A site built largely from leucine, valine and proline offers a binder plenty of nonpolar surface but little sense of direction, since such groups can slide past one another. The charged residues among them can fix an orientation, yet are costly to bury without a partner. This is the problem posed by a mostly helical patch on an HD-GYP domain-containing protein from Deinococcus, approached here with a nanobody. All structures and binding outcomes described below come from computational prediction, not measurement.

The target sequence: MLSRQLLVWRGSRLAARRGAGFVREGHPQRVRDLALALGRAAGLGAAELAALEQAALLHDLGRCLLPPHADEKLHPQVGAELLLGQDLPPSTLAAVRHHHERWDGRGYPGGLRGEAIPPLARVLAVANLADHLAGFPPEVRAQRLAWERGLALDPQWVNLYLSVLGH

The starting nanobody, numbered sequentially and not by an antibody scheme: QVQLQESGGGLVQAGGSLRLSCAASGSSFILVWMGWYRQAPGKEREFVAAIFGSGGTIYADSVKGRFTISRDNAKNTVYLQMNSLKPEDTAVYYCAVSLREGVFRLYWGQGTQVTVSS

The two are predicted to dock like this:
Amino acid sequence: MLSRQLLVWRGSRLAARRGAGFVREGHPQRVRDLALALGRAAGLGAAELAALEQAALLHDLGRCLLPPHADEKLHPQVGAELLLGQDLPPSTLAAVRHHHERWDGRGYPGGLRGEAIPPLARVLAVANLADHLAGFPPEVRAQRLAWERGLALDPQWVNLYLSVLGH
Amino acid sequence: QVQLQESGGGLVQAGGSLRLSCAASGSSFILVWMGWYRQAPGKEREFVAAIFGSGGTIYADSVKGRFTISRDNAKNTVYLQMNSLKPEDTAVYYCAVSLREGVFRLYWGQGTQVTVSS
């Protein structure tokens, strides 16, 4: 019931209300497409791909409850908490909660480092940054993602992005 | 439908304490978010604190350590205990809730004034 409402929520309300350049119309759907392309290239199974799709569509849900200038660090936790009890895979909830963790441990909310970051959150972070860079030429976007390898982003997922989507 | 009744605001000296209450009433609903927001004259509304359906809490940095949010599930009531109040805390405080059905929508109270004199 709530899961269907959330799936229909494809970012349209957030894009309109958060039009200060942070969440653009179609952002959840484009992140989903990028994340699934990476997940398929990595050989993720059907259950993992379904969980990744849900996490990509829902990763900014928490912004709906926060005013425009609220601390940016709050929405991953708010979103994950709102999804509790919605019959979603634990890996989906973990990816939503941790999609702003950084590989170097300087992210939020947990400050998780490296492989302590939930697996689906790592691929989601790559797809999310790639979409925020969509206005740049592909080679500039690839260079920016490569710069984050081992810093913000999991090196293995960045390398996969560069090999299959970086053209 | 859900209706919210806030209470507990008032005038207090700096360093003092107030406890705000927000009682939710209406037909058949499950609360997944109960939050407090505030707006000072001439400023934008800002987030203060929230408690989730799970019992987890979050706070704005400006109030962390001074304010405590809690709830009484039997009464569908959320509380904001405000200690060590400062003149900067002067604002209209609003309660807002989100329901399990339609998590994208907030239902707002009418607000309660808090004034902290120096």

At the outset, the nanobody's Trp33 (CDR1) lies against target Leu65 and Val78. From the framework, Tyr37 hydrogen-bonds to the backbone of target Leu65, and Phe47 rests on target Leu66, Pro67 and Leu74. Every mutation is made in the nanobody, and each trial starts from, and is judged against, the best design so far.

The first trial changes phenylalanine 104 to tryptophan and leucine 106 to tyrosine, both in CDR3. Phe104 packs on target Trp9, Leu61 and Cys64, and Leu106 on target Leu65. The variant ranks lower. The pose shifts: Trp104 meets target Cys64, Leu65 and Leu82, Tyr106 moves to target Pro67, and Tyr37 loses its hydrogen bond. The two larger side chains together may not fit the original arrangement.

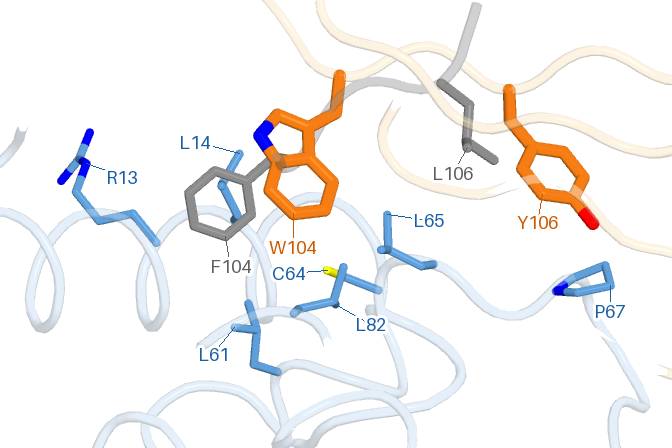
Phenylalanine 104 to tryptophan and leucine 106 to tyrosine near target Cys64, Leu65, Pro67 and Leu82, with old side chains gray, new ones orange and target residues blue. In every panel, a dashed line is a polar contact in that particular model; some don't hold up in repeat predictions, and the text doesn't count them.

In CDR2, the next trial takes serine 54 to valine and threonine 57 to leucine. Ser54 hydrogen-bonds to target Glu81, while Thr57 grazes target Gln77. The result is a far poorer predicted binder, with no reliable pose. Valine cannot donate a hydrogen bond to the carboxylate, though either mutation could be responsible.

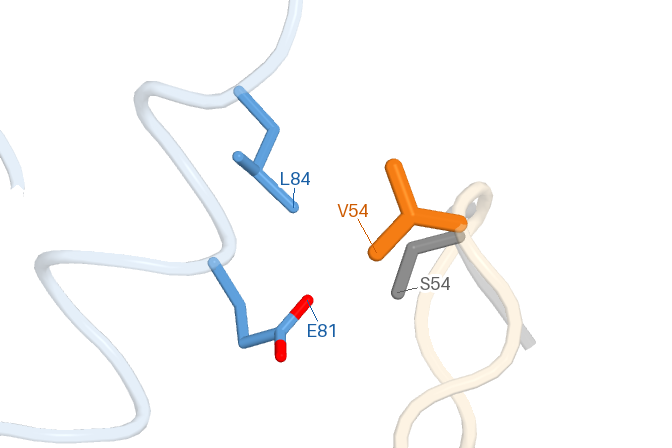
Serine 54 to valine, overlaid on the earlier pose, with target Glu81 and Leu84.

Serine 98 to glutamine and valine 103 to glutamate follow in CDR3. Ser98 brushes target Leu65, and Val103 lightly touches target Leu2, Leu61, Leu65 and Leu82. This pair ranks lower. Gln98 still brushes Leu65, but Glu103 has no steady contact, and the pose shifts, taking Trp33 toward target Pro67 and Pro68. A carboxylate is probably ill suited to a place among leucines.

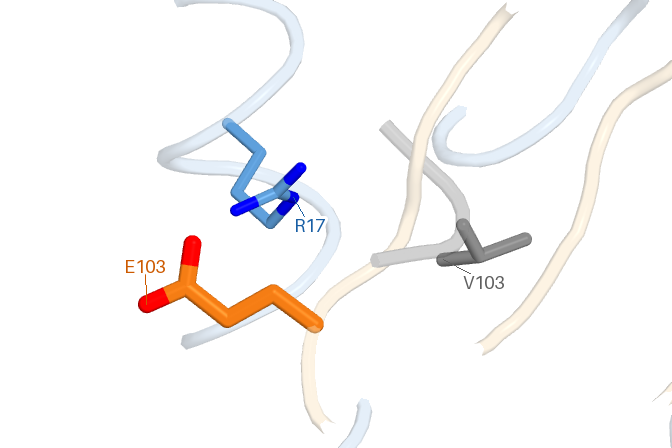
Valine 103 to glutamate, with the old binder overlaid on the new pose, and target Arg17.

Serine 54 to glutamate then alters only the hydrogen-bond partner of target Glu81. The design falls far down the ranking, and its placement becomes uncertain. Two neighboring carboxylates would repel, and both substitutions at this position remove a small hydrogen-bond donor.

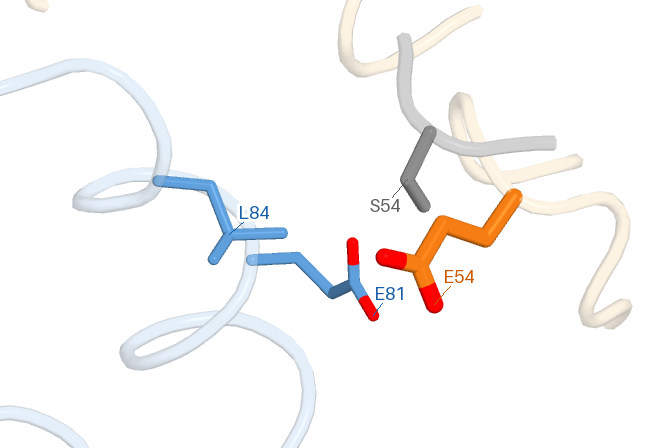
Serine 54 to glutamate, with target Glu81 and Leu84.

Glycine 102 to asparagine adds a side chain where CDR3 just reaches target Gln5. This is a better predicted binder, and the mutation is kept. Asn102 only skims target Leu2 and Arg10, but Phe104 gains target Leu7 and Gly11, and Phe52 gains target Gln77. The benefit may be indirect, through a change in the loop's shape.

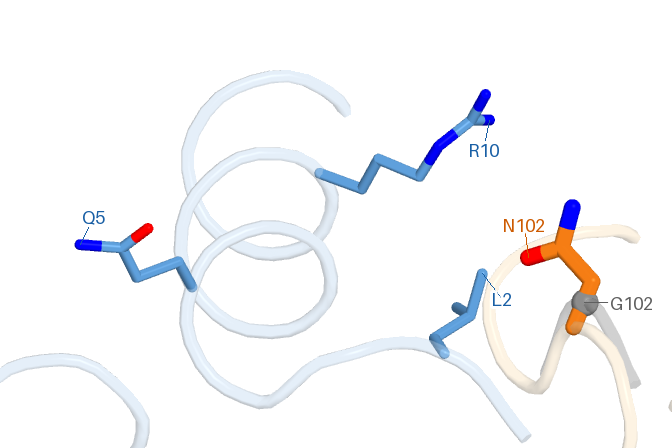
Glycine 102 to asparagine, with target Leu2, Gln5 and Arg10.

In CDR1, tryptophan 33 to tyrosine is paired with methionine 34 to leucine. Trp33 covers target Leu65 and Val78, whereas Met34 has no steady contact. A poorer predicted binder results. Tyr33 keeps Leu65 but trades Val78 for target Leu82, and Leu34 stays off the interface. The smaller, hydroxyl-bearing ring may suit this surface less well, although an internal effect of Leu34 remains possible.

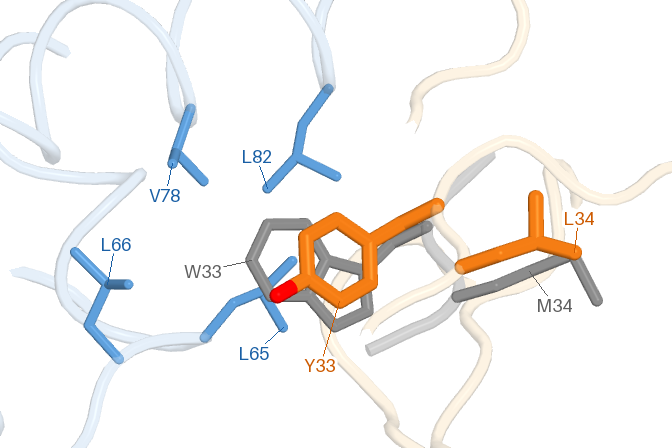
Tryptophan 33 to tyrosine and methionine 34 to leucine, with target Leu65, Leu66, Val78 and Leu82.

Phenylalanine 29 to glycine removes a CDR1 ring that makes no lasting contact with the target. The variant ranks higher and becomes the best design so far. Gly29 makes no lasting contact either, so the interface does not explain the gain.

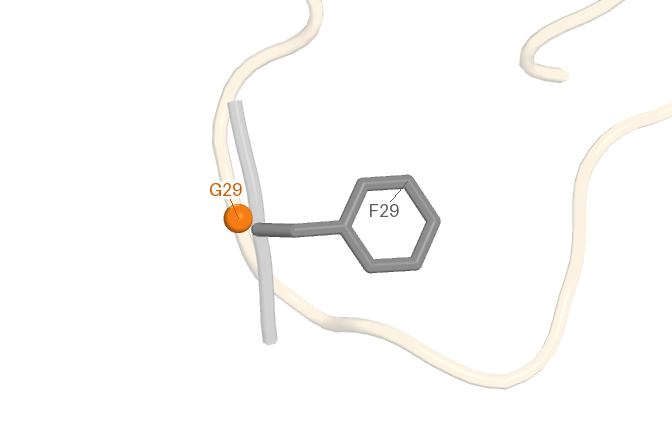
Phenylalanine 29 to glycine, with no target residue close enough to draw.

Next come phenylalanine 52 to glutamate, in CDR2, and phenylalanine 104 to leucine. Phe52 lies across target Gln77, Val78 and Glu81, and Phe104 by now touches target Leu7, Arg10, Gly11, Leu14 and Leu61. The variant ranks far lower and finds no dependable pose. Glu52 would put a negative charge beside Glu81, a plausible cause that this double mutation cannot isolate.

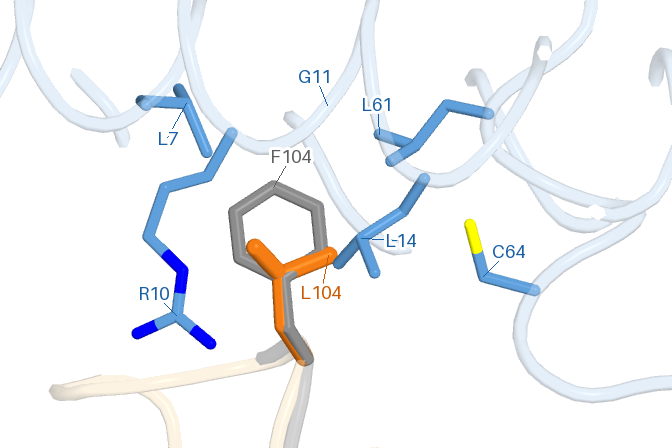
Phenylalanine 104 to leucine, overlaid on the earlier pose, with target Leu7, Arg10, Leu14 and Leu61.

Leucine 106 to aspartate replaces a side chain that rests on target Leu65. The outcome is a much poorer predicted binder, again without a trustworthy pose. Aspartate presumably gives up the nonpolar contact and resists shedding its water beside a leucine.

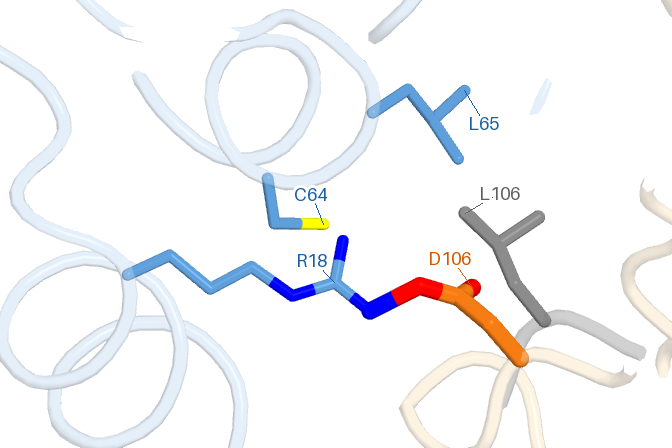
Leucine 106 to aspartate, with target Arg18, Cys64 and Leu65.

Valine 32 to arginine concerns a CDR1 residue in faint contact with target Leu82. It ranks far lower. Arg32 merely grazes target Leu82, Leu84 and Gln86, while Val103 loses Leu82 and Arg100 loses a backbone hydrogen bond to Gln86. A new salt bridge from Asp61 to target Lys73 does not compensate. The long, charged side chain seems a poor match for this leucine-rich edge.

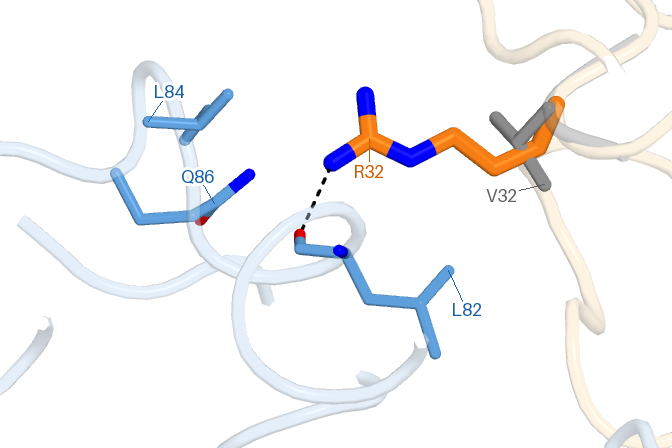
Valine 32 to arginine, with the old binder overlaid on the new pose, and target Leu82, Leu84 and Gln86.

Valine 32 to phenylalanine is then combined with tryptophan 33 to phenylalanine, altering the light touch on target Leu82 and the packing on target Leu65 and Val78. The ranking is essentially unchanged, and neither mutation is kept. Phe32 packs on Leu82, Phe33 retains only Leu65, and Ile58 picks up Val78. Nonpolar contact appears to be redistributed with little net effect.

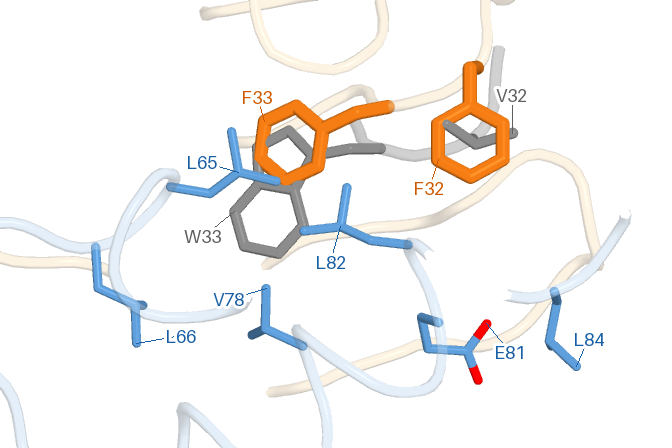
Valine 32 to phenylalanine and tryptophan 33 to phenylalanine, with target Leu65, Val78 and Leu82.

Phenylalanine 52 to tyrosine and leucine 106 to tyrosine change the residues lying on target Gln77, Val78 and Glu81 and on target Leu65, respectively. This design ranks lower. The pose shifts, and Tyr52 hydrogen-bonds to the Leu65 backbone, which Tyr37 abandons, while Tyr106 lands on target Pro68. Both variants carrying Tyr106 move, suggesting that it fits poorly, though it is never tested alone.

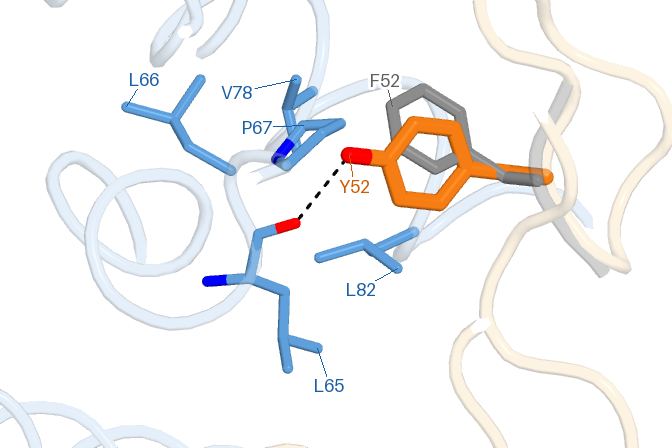
Phenylalanine 52 to tyrosine, with the old binder overlaid on the new pose, and target Leu65, Val78 and Leu82.

Phenylalanine 52 to methionine exchanges the ring spanning target Gln77, Val78 and Glu81 for a flexible chain. It gives a far poorer predicted binder. Of those three contacts, Met52 keeps only Glu81. Hydrophobicity alone seems insufficient here, and the ring's broad, rigid face probably matters.

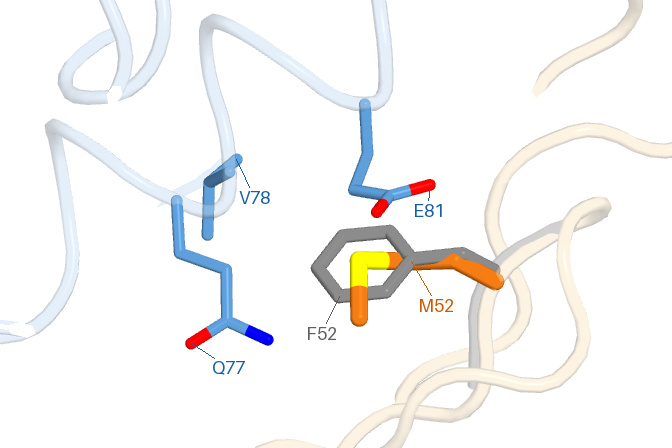
Phenylalanine 52 to methionine, with target Gln77, Val78 and Glu81.

Tyrosine 59 to leucine alters a CDR2 residue at the fringe of target Leu74. The variant ranks lower. Leu59 has no steady contact, and Phe52 loses target Gln77. The tyrosine may help position CDR2, but such small contact changes leave the cause unclear.

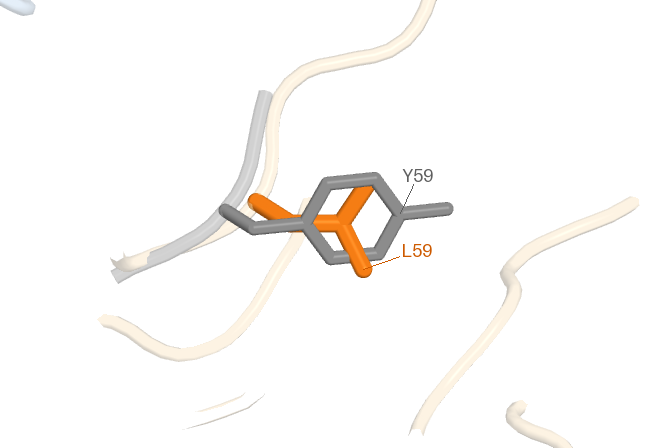
Tyrosine 59 to leucine, with no target residue close enough to draw.

Glycine 56 to asparagine, in CDR2, is tried with phenylalanine 104 to leucine. Gly56 has no steady contact, and Phe104 sits against target Leu7, Arg10, Gly11, Leu14 and Leu61. Together they make a better predicted binder, and both are carried forward. Asn56 gives target Glu81 a second hydrogen bond, and Leu104 settles among target Gln5, Trp9, Leu61 and Cys64. Either could supply the gain, but the tolerance of Leu104 points to Glu52 as the likelier problem in the earlier pairing.

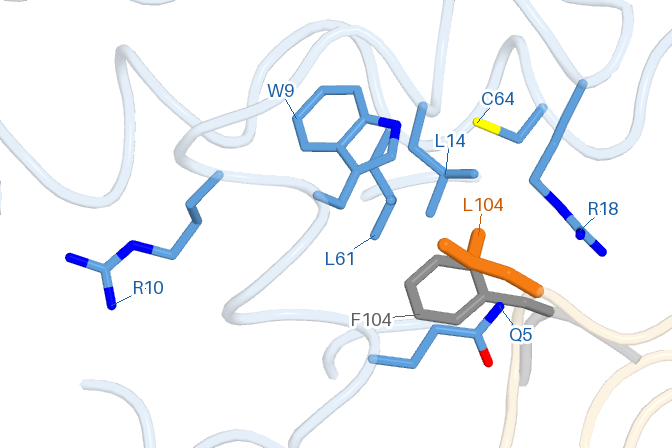
Phenylalanine 104 to leucine, with target Gln5, Trp9, Leu61 and Cys64.

Leucine 104 to histidine changes that new contact with target Gln5, Trp9, Leu61 and Cys64. The variant ranks about level, so leucine stays. His104 packs on target Arg10, Leu14 and Cys64, which suggests that this region can accommodate side chains in more than one way.

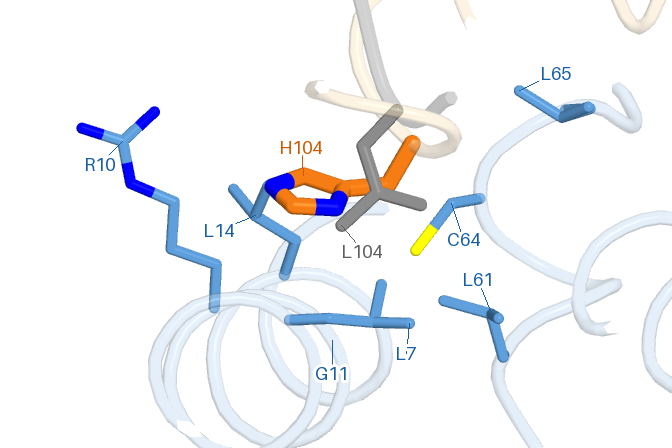
Leucine 104 to histidine, with target Arg10, Leu14 and Cys64.

Isoleucine 58 to histidine is joined by valine 103 to leucine. Ile58, in CDR2, packs on target Leu74 and Gln77, and Val103 on target Leu6 and Leu82. The pair ranks far lower, with no credible pose. Added polarity at 58 or added bulk at 103 could each disturb a close fit.

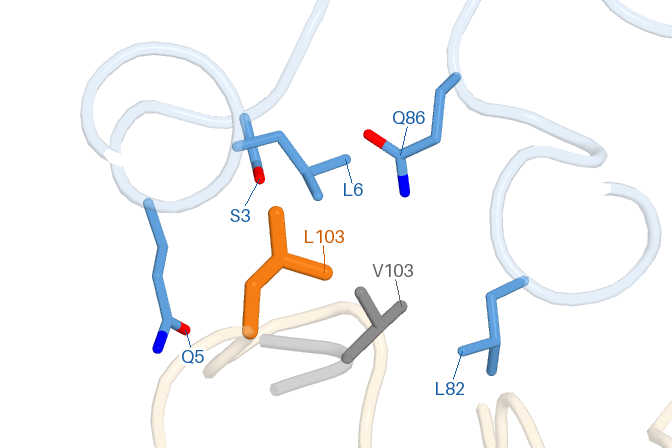
Valine 103 to leucine, overlaid on the earlier pose, with target Leu6, Leu82 and Gln86.

The best design overall carries phenylalanine 29 to glycine, glycine 56 to asparagine, glycine 102 to asparagine and phenylalanine 104 to leucine. It is a far better predicted binder than the starting nanobody, with a confidently modelled interface in which Asn102 now hydrogen-bonds to target Gln5.

Its sequence: QVQLQESGGGLVQAGGSLRLSCAASGSSGILVWMGWYRQAPGKEREFVAAIFGSGNTIYADSVKGRFTISRDNAKNTVYLQMNSLKPEDTAVYYCAVSLRENVLRLYWGQGTQVTVSS

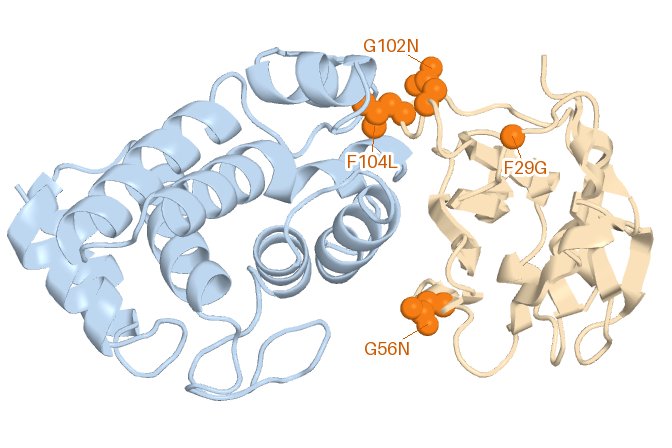
The final complex, with the target pale blue, the binder pale orange and the side chains that differ from the start as orange spheres.

For this target, the predictions favor a nonpolar core bordered by neutral hydrogen-bond donors. Target Leu65 is covered by the nanobody's Trp33 and Leu106, with Tyr37 holding its backbone and Phe47 on the adjoining loop. The target helix bearing Gln77, Val78 and Glu81 is best met by phenylalanine at 52 and isoleucine at 58, with Ser54 and Asn56 donating to Glu81. In CDR3, the favored arrangement has asparagine at 102, a compact valine at 103 against target Leu6 and Leu82, and leucine at 104, where histidine does about as well. Glycine is preferred to phenylalanine at 29, for reasons the contacts do not reveal.

The predictions disfavor charge at 54, 106 and 32, and methionine in place of the ring at 52. On the weaker evidence of paired mutations, they also count against glutamate at 52 or 103 and against larger aromatic side chains in CDR3 that may displace the binder from its seat around target Leu65.